Client: Which surface of the sporulation protein YabP, from Alicyclobacillaceae, does this nanobody cover?

The target sequence: MSDASVHHVQLENRQRAEITGVTSVESFDITEFTLTTSAGVLQVHGADLHMKHLDLESGHVIIEGLVTGMQYLPESKKKRGLTTRLKW

The starting nanobody: DVQLVESGGGLVQAGGSLRVSCAASGRTIRDFMIGWFRQAPGKEREFVAAIIPQLGRTYYADSVKGRFTISRDSAKNTVYLQMNSLKPEDTAVYYCAAEEMDFTPRPYRPEDYDYWGQGTQVTVSS

Predicted structure:
């Protein structure tokens, strides 16, 4: 697996989002994708969205449809000691 | 271009358990959503369970929730269906199917799956 910490988003004409650094797909439907990435949790909003490509070994996801927005969710403030192994 | 071979069917008493396997060859299961369907004599194929191997995301028909568990072993390129608390109405030929990863998840529709195995018979006696 290449360096999965590199998170890149390329959006073409608001119709095709190519996203790298993806570690998992938490949920997806025709209006919203929620992706865990090396740079945080990314939500992609739109219409008629579908997953065109998924390869979690390379961390690569392609979403097609009409993209209306993208946002990163706020990070949890409770991260710290070993009990929060949810991080790096 | 992916070949699917089911195995592990047989005769089992009501209340018993059985695990069926779907071994894939030609391509890796990570390229697909893998589903299990079943067909009893005189009935249409019915959705049972599905998994997206890359995500570990699973789907179940209401009639099998809590009793059946779908899983995968990527190293063996194989998907399993663990069937517990079997009932006579679970008697059917069980089919494994694969759908290419270009989808909004619609695991329950047999017409969306591109590749099919030949099936394995599961018979549950009372």
């Amino acid at each position: 697996m290449s360096d999965a910490s590199v998170h890149h988003v390329q959006l073409e004409n608001r119709q095709r989002a190519e996203i790298t650094g993806v570690t998992s797909v938490e949920s997806f439907d025709i209006t919203e994708f929620t992706l865990t990435t090396s740079a945080g949790v990314l939500q992609v909003h739109g219409a008629d969205l579908h997953m065109k490509h998924l390869d979690l070994e390379s961390g690569h996801v392609i979403i097609e449809g009409l993209v209306t927005g993208m946002q990163y969710l706020p990070e949890s403030k409770k991260k710290r000691g070993l009990t929060t192994r949810l991080k790096w | 271009d992916v070949q699917l071979v089911e195995s592990g069917g047989g005769l089992v008493q009501a209340g018993g358990s059985l695990r069926v396997s779907c071994a894939a060859s030609g391509r890796t299961i990570r390229d697909f959503m893998i589903g299990w369907f079943r067909q009893a004599p005189g009935k249409e194929r019915e959705f049972v369970a599905a998994i997206i191997p890359q995500l570990g995301r699973t789907y179940y028909a209401d009639s099998v929730k809590g009793r059946f568990t779908i899983s995968r072993d990527s190293a063996k390129n194989t998907v399993y269906l663990q069937m517990n608390s079997l009932k006579p109405e679970d008697t059917a030929v069980y089919y494994c199917a694969a759908e290419e990863m270009d989808f909004t998840p619609r695991p329950y529709r047999p017409e969306d799956y591109d590749y099919w195995g030949q099936g394995t018979q599961v018979t549950v006696s009372s």

Consultant: It covers two stretches of strand and adjoining loop, target V25 to I30 and L49 to E57, with each chain numbered sequentially rather than by an antibody scheme. The binder's CDR2 lies against target V25, F28 and L54, CDR3 pairs with the backbone of target M51, and R30 in CDR1 forms salt bridges with target D55 and E57. Every structure and binding outcome here is a prediction from a modelled interface, not a measurement. Each variant is compared with the parent sequence, the best design up to that point.

Client: What does D102→K do in CDR3?

Consultant: Binder D102 rests against target K52 and forms a salt bridge with it. With lysine, predicted affinity falls, and the variant has no reliable pose. In this setting, trading an attraction for like charges probably hurts, so the parent sequence stays.

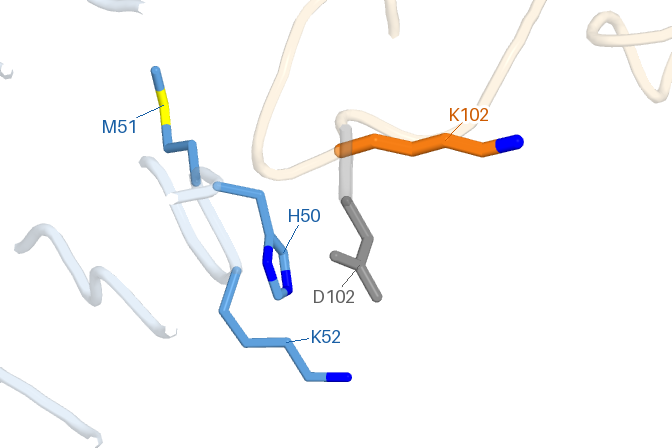
D102→K laid onto the parent's pose, with the old side chain gray, the new one orange and target H50, M51 and K52 blue. The close-ups each come from a single predicted structure, whose polar contacts are dashed; the text follows the consensus of the predictions, so the two can differ.

Client: And L55→V/T104→W?

Consultant: Binder L55 touches target V25 and L54, while binder T104 touches target I30 and hydrogen-bonds to the backbone of L49. Predicted binding is weaker, and the binder cannot be placed with confidence. Valine may be too short or tryptophan too bulky, but the two effects cannot be separated.

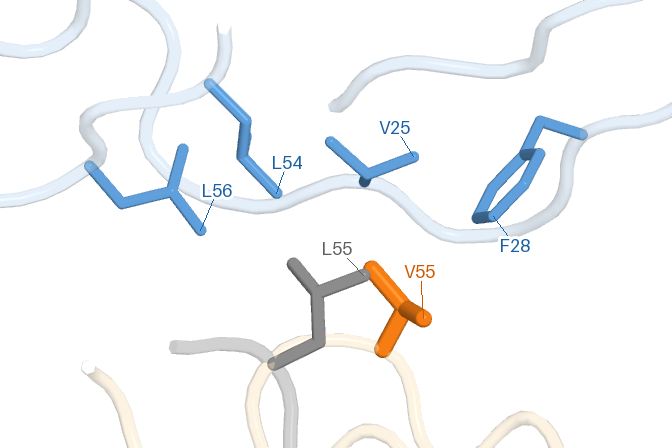
L55→V with target V25, F28, L54 and L56.

Client: How does M101→N fare?

Consultant: Binder M101, in CDR3, leans on target L54. Predicted affinity rises, and N101 enters the parent sequence. The asparagine makes no lasting target contact, but binder F103 now packs against target M51 and L54, and binder P105 reaches target D29, while binder D102 stops packing against target K52. Removing methionine may let the loop settle with its phenylalanine on that hydrophobic patch.

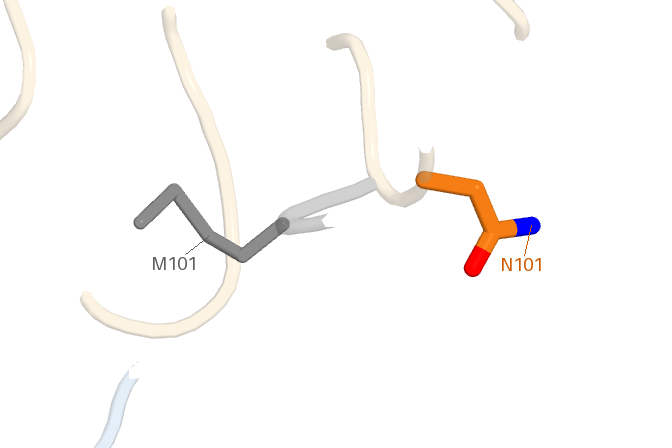
M101→N, with the old binder laid onto the new pose.

Client: What about I52→T in CDR2?

Consultant: Binder I52 sits against the ring of target F28. Predicted binding is far weaker, so isoleucine stays. No dependable pose emerges, but a smaller, more polar threonine would plausibly cover that ring poorly.

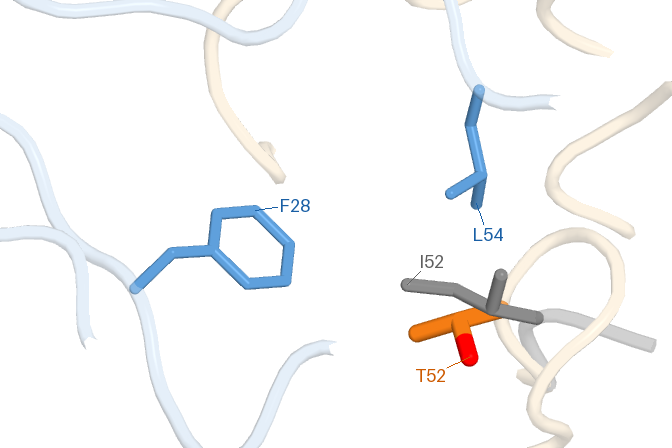
I52→T laid onto the parent's pose, with target F28 and L54.

Client: And Q54→T, in the same loop?

Consultant: Binder Q54 hydrogen-bonds to the backbone of target L54 and L56 and also lies against that L54. Predicted affinity falls sharply, leaving the pose uncertain. Threonine can form hydrogen bonds too, but it probably lacks the reach to make these.

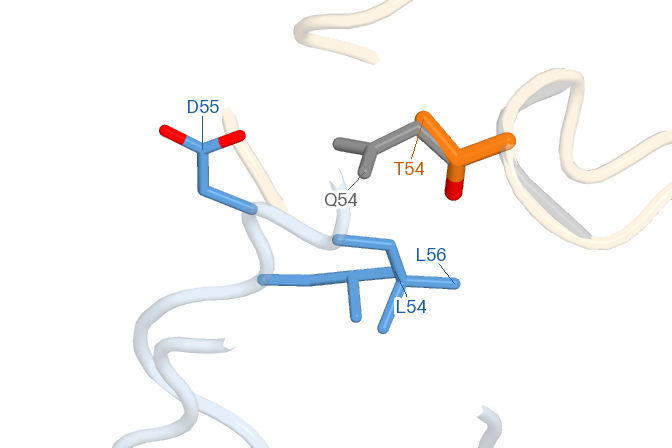
Q54→T laid onto the parent's pose, with target L54, D55 and L56.

Client: What happens with F103→I?

Consultant: Binder F103 pairs backbone to backbone with target M51 and packs against target M51 and L54. This variant's predicted binding is weaker. Isoleucine keeps both interactions with M51 but loses L54, suggesting that the longer aromatic side chain is needed to span the patch.

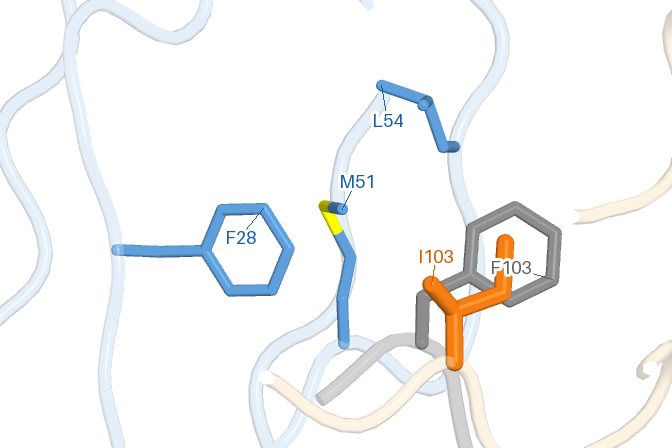
F103→I with target F28, M51 and L54.

Client: How about D102→A/P105→R?

Consultant: In the current parent, binder D102 touches and hydrogen-bonds to target H50, and binder P105 rests on target F28 and D29. Predicted affinity falls. Alanine only grazes target M51, and arginine finds no stable partner. Either loss could be responsible, and neither change is kept.

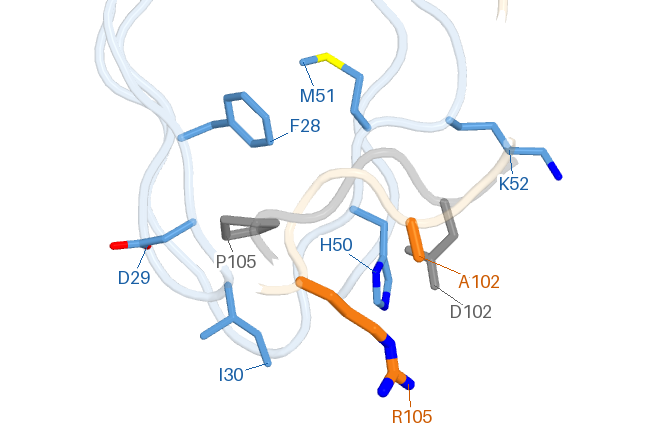
D102→A/P105→R with target F28, D29, I30, H50, M51 and K52.

Client: What does R57→Y do in CDR2?

Consultant: Binder R57 hydrogen-bonds to the backbone of target V25 and E26. Predicted binding is weaker with tyrosine, even though it keeps those bonds, adds one to the backbone of target S27, and packs against target S27 and F28. The contacts do not explain this result.

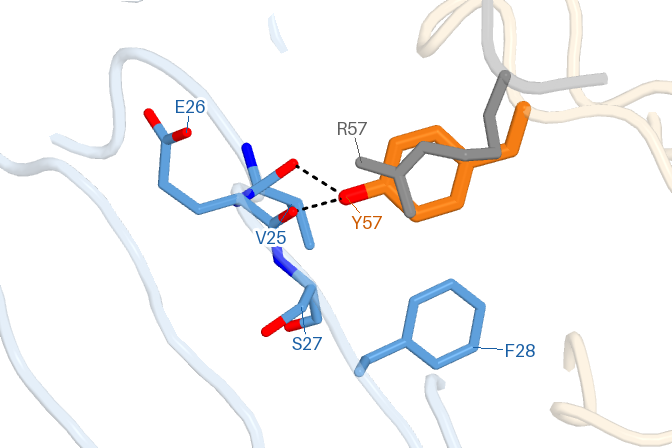
R57→Y with target V25, E26, S27 and F28.

Client: And nearby, Y59→W?

Consultant: Binder Y59 only brushes target F28. Predicted affinity rises greatly, and W59 joins the parent sequence. Tryptophan packs properly against F28, probably because its larger ring closes a gap. Around it, binder R57 trades its backbone bond to target E26 for one to F28, binder P105 gains target H50, and binder R106 gains target I30.

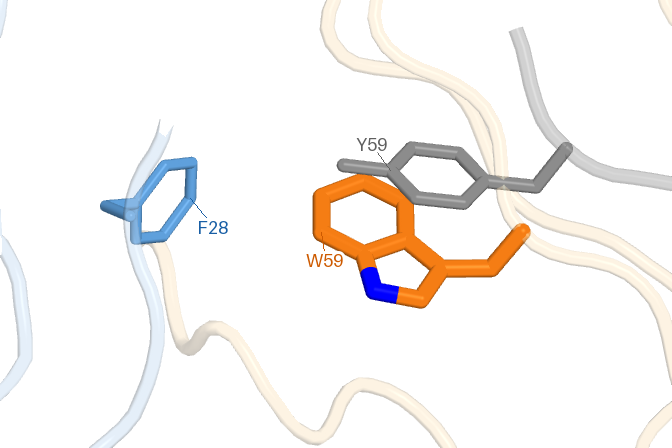
Y59→W with target F28.

Client: What does D102→K do on this parent sequence?

Consultant: Binder D102 now lies against target H50, without its original salt bridge to target K52. This time predicted binding is stronger, and K102 is carried forward. It forms a backbone-to-backbone hydrogen bond with target M51, and binder R57 now packs against target F28. The same change probably fares differently because, with N101 and W59 in place, there is no salt bridge to sacrifice. Since the new bond uses the backbone, the gain may reflect loop shape more than charge.

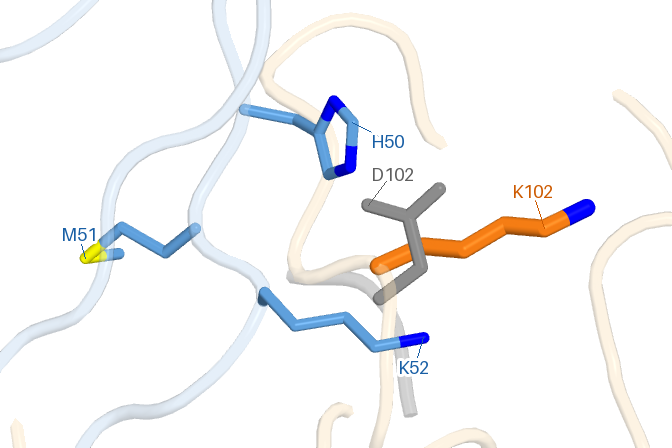
D102→K with target H50, M51 and K52.

Client: How does E99→M/P105→S fare in CDR3?

Consultant: Binder E99 has no regular contact with the target, while binder P105 touches target F28, D29, I30 and H50. Predicted affinity rises, and both changes are kept. Methionine likewise finds no steady partner. Serine stays against F28 and D29 and hydrogen-bonds to the backbone of I30. Binder K102 exchanges its bond to target M51 for packing against target H50, binder F103 gains target H53, and binder R106 loses a salt bridge with target D29. The serine's bond is a plausible contributor, but neither change is tested alone.

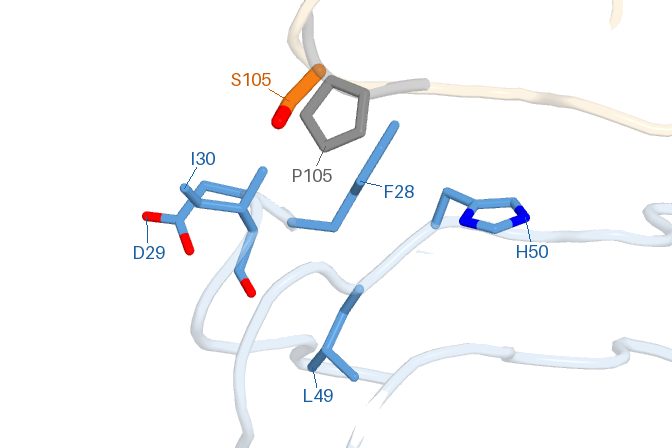
P105→S with target F28, D29, I30, L49 and H50.

Client: What about N101→M, restoring the starting residue?

Consultant: Binder N101 by now rests against target K52. With methionine back, predicted binding is much weaker. It hardly reaches K52, and binder F103 loses target H53, which fits the idea that this position influences how the phenylalanine sits.

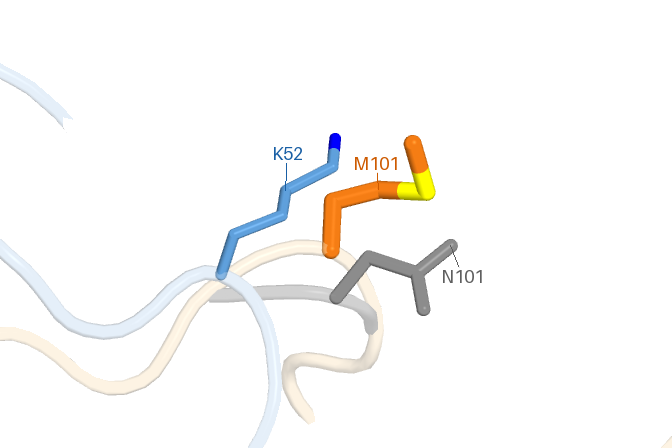
N101→M with target K52.

Client: And N101→P?

Consultant: This replaces the same asparagine against target K52, and predicted affinity falls. Proline only skims K52, and binder F103 again loses target H53. Its rigid backbone may disturb the loop's shape.

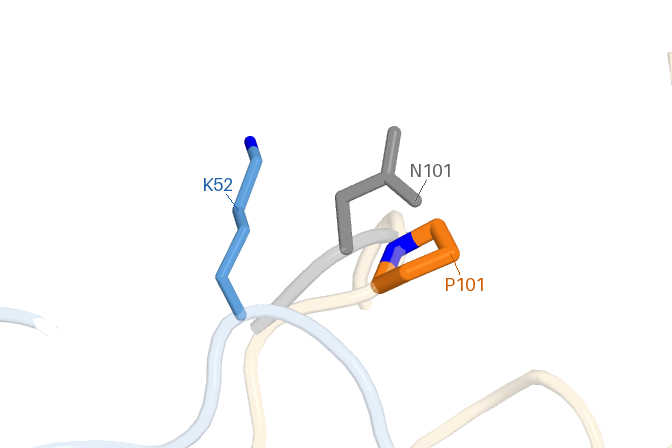
N101→P with target K52.

Client: What happens with L55→M in CDR2?

Consultant: Binder L55 contacts target V25 and L54. Predicted affinity is essentially unchanged, so the parent keeps leucine. Methionine holds both contacts and adds target F28, which suggests that a hydrophobic side chain of similar size serves about equally well.

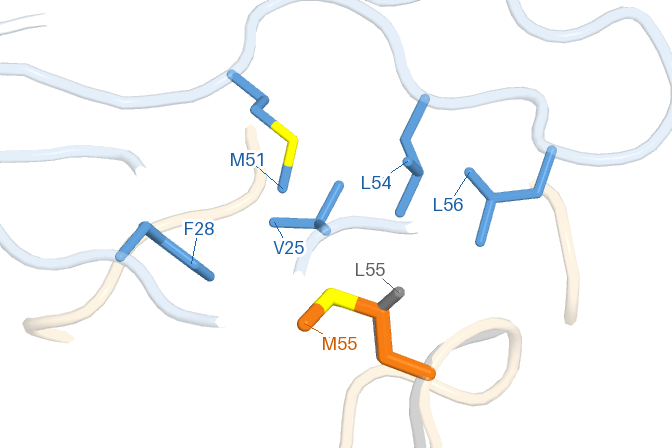
L55→M with target V25, F28, M51, L54 and L56.

Client: How does N101→L fare?

Consultant: The parent still has binder N101 against target K52. Predicted affinity falls steeply. Leucine makes only glancing contact with target M51 and L54, and binder F103 once more loses target H53. All three replacements share that loss, so the small, polar asparagine probably supports a loop shape that these nonpolar residues do not.

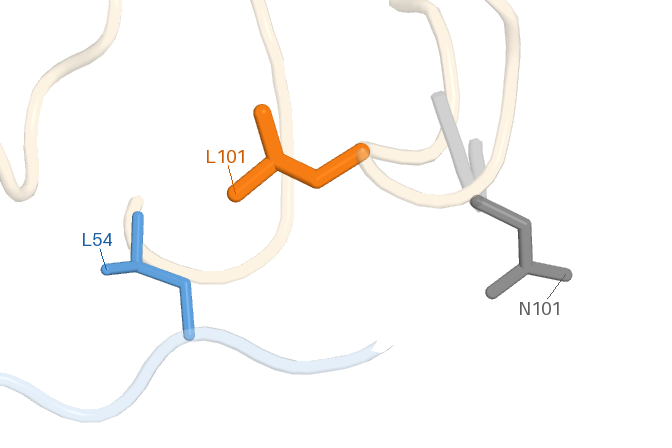
N101→L, with the old binder laid onto the new pose and target L54 drawn.

Client: And T104→K?

Consultant: Binder T104 now makes only faint contact with target F28 and H50. Predicted binding is weaker, and threonine stays. Lysine touches those residues just as faintly, while binder K102 loses its packing against H50. A second long, positive side chain may push its neighbour away.

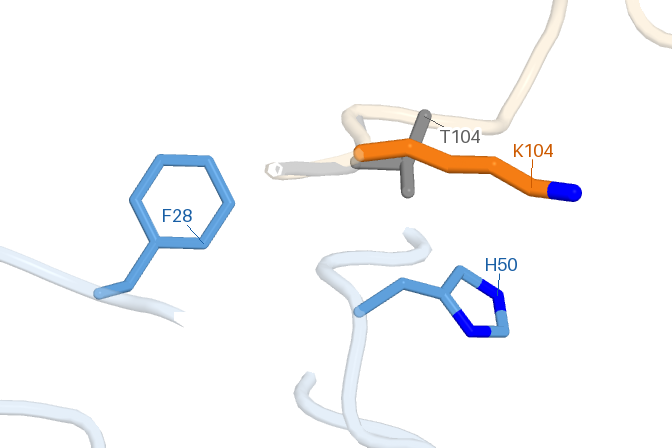
T104→K with target F28 and H50.

Client: Which design comes out best overall?

Consultant: The one carrying Y59→W/E99→M/M101→N/D102→K/P105→S. Its predicted binding is far stronger than that of the starting nanobody, and its interface is modelled with confidence.

Its sequence: DVQLVESGGGLVQAGGSLRVSCAASGRTIRDFMIGWFRQAPGKEREFVAAIIPQLGRTWYADSVKGRFTISRDSAKNTVYLQMNSLKPEDTAVYYCAAMENKFTSRPYRPEDYDYWGQGTQVTVSS

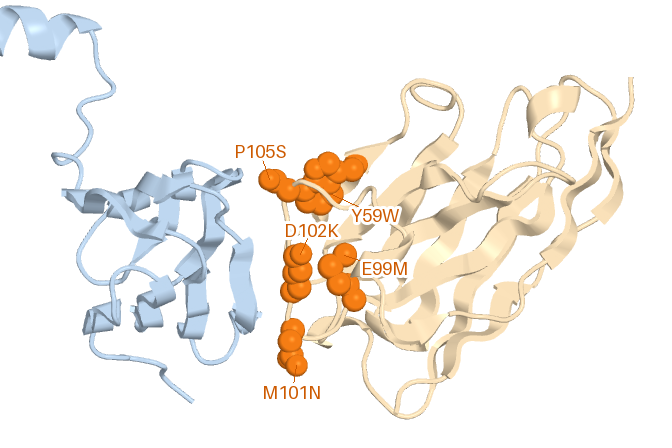
The whole final complex, with the target pale blue, the binder pale orange and the side chains that differ from the start as orange spheres.

Client: So what does this target want from a binder?

Consultant: The predictions favor hydrophobic cover for target F28, from isoleucine at binder position 52 and tryptophan at 59. They also favor phenylalanine at 103 across target M51, H53 and L54, and leucine or methionine at 55 against target V25 and L54.

The favored hydrogen bonds go to the target's backbone, from binder Q54, R57, S105 and the main chain of F103, although S105 is only assessed together with M99. Binder R30 keeps its salt bridges with target D55 and E57, but is never varied. In CDR3, asparagine is preferred at 101, and lysine helps at 102 only in the later setting, where aspartate no longer pairs with target K52.

The predictions argue against shrinking binder positions 52, 54 or 103, and against methionine, leucine or proline at 101, tyrosine at 57 and lysine at 104. Extra contacts alone do not ensure stronger predicted binding, and a change is best judged again once its neighbours have changed.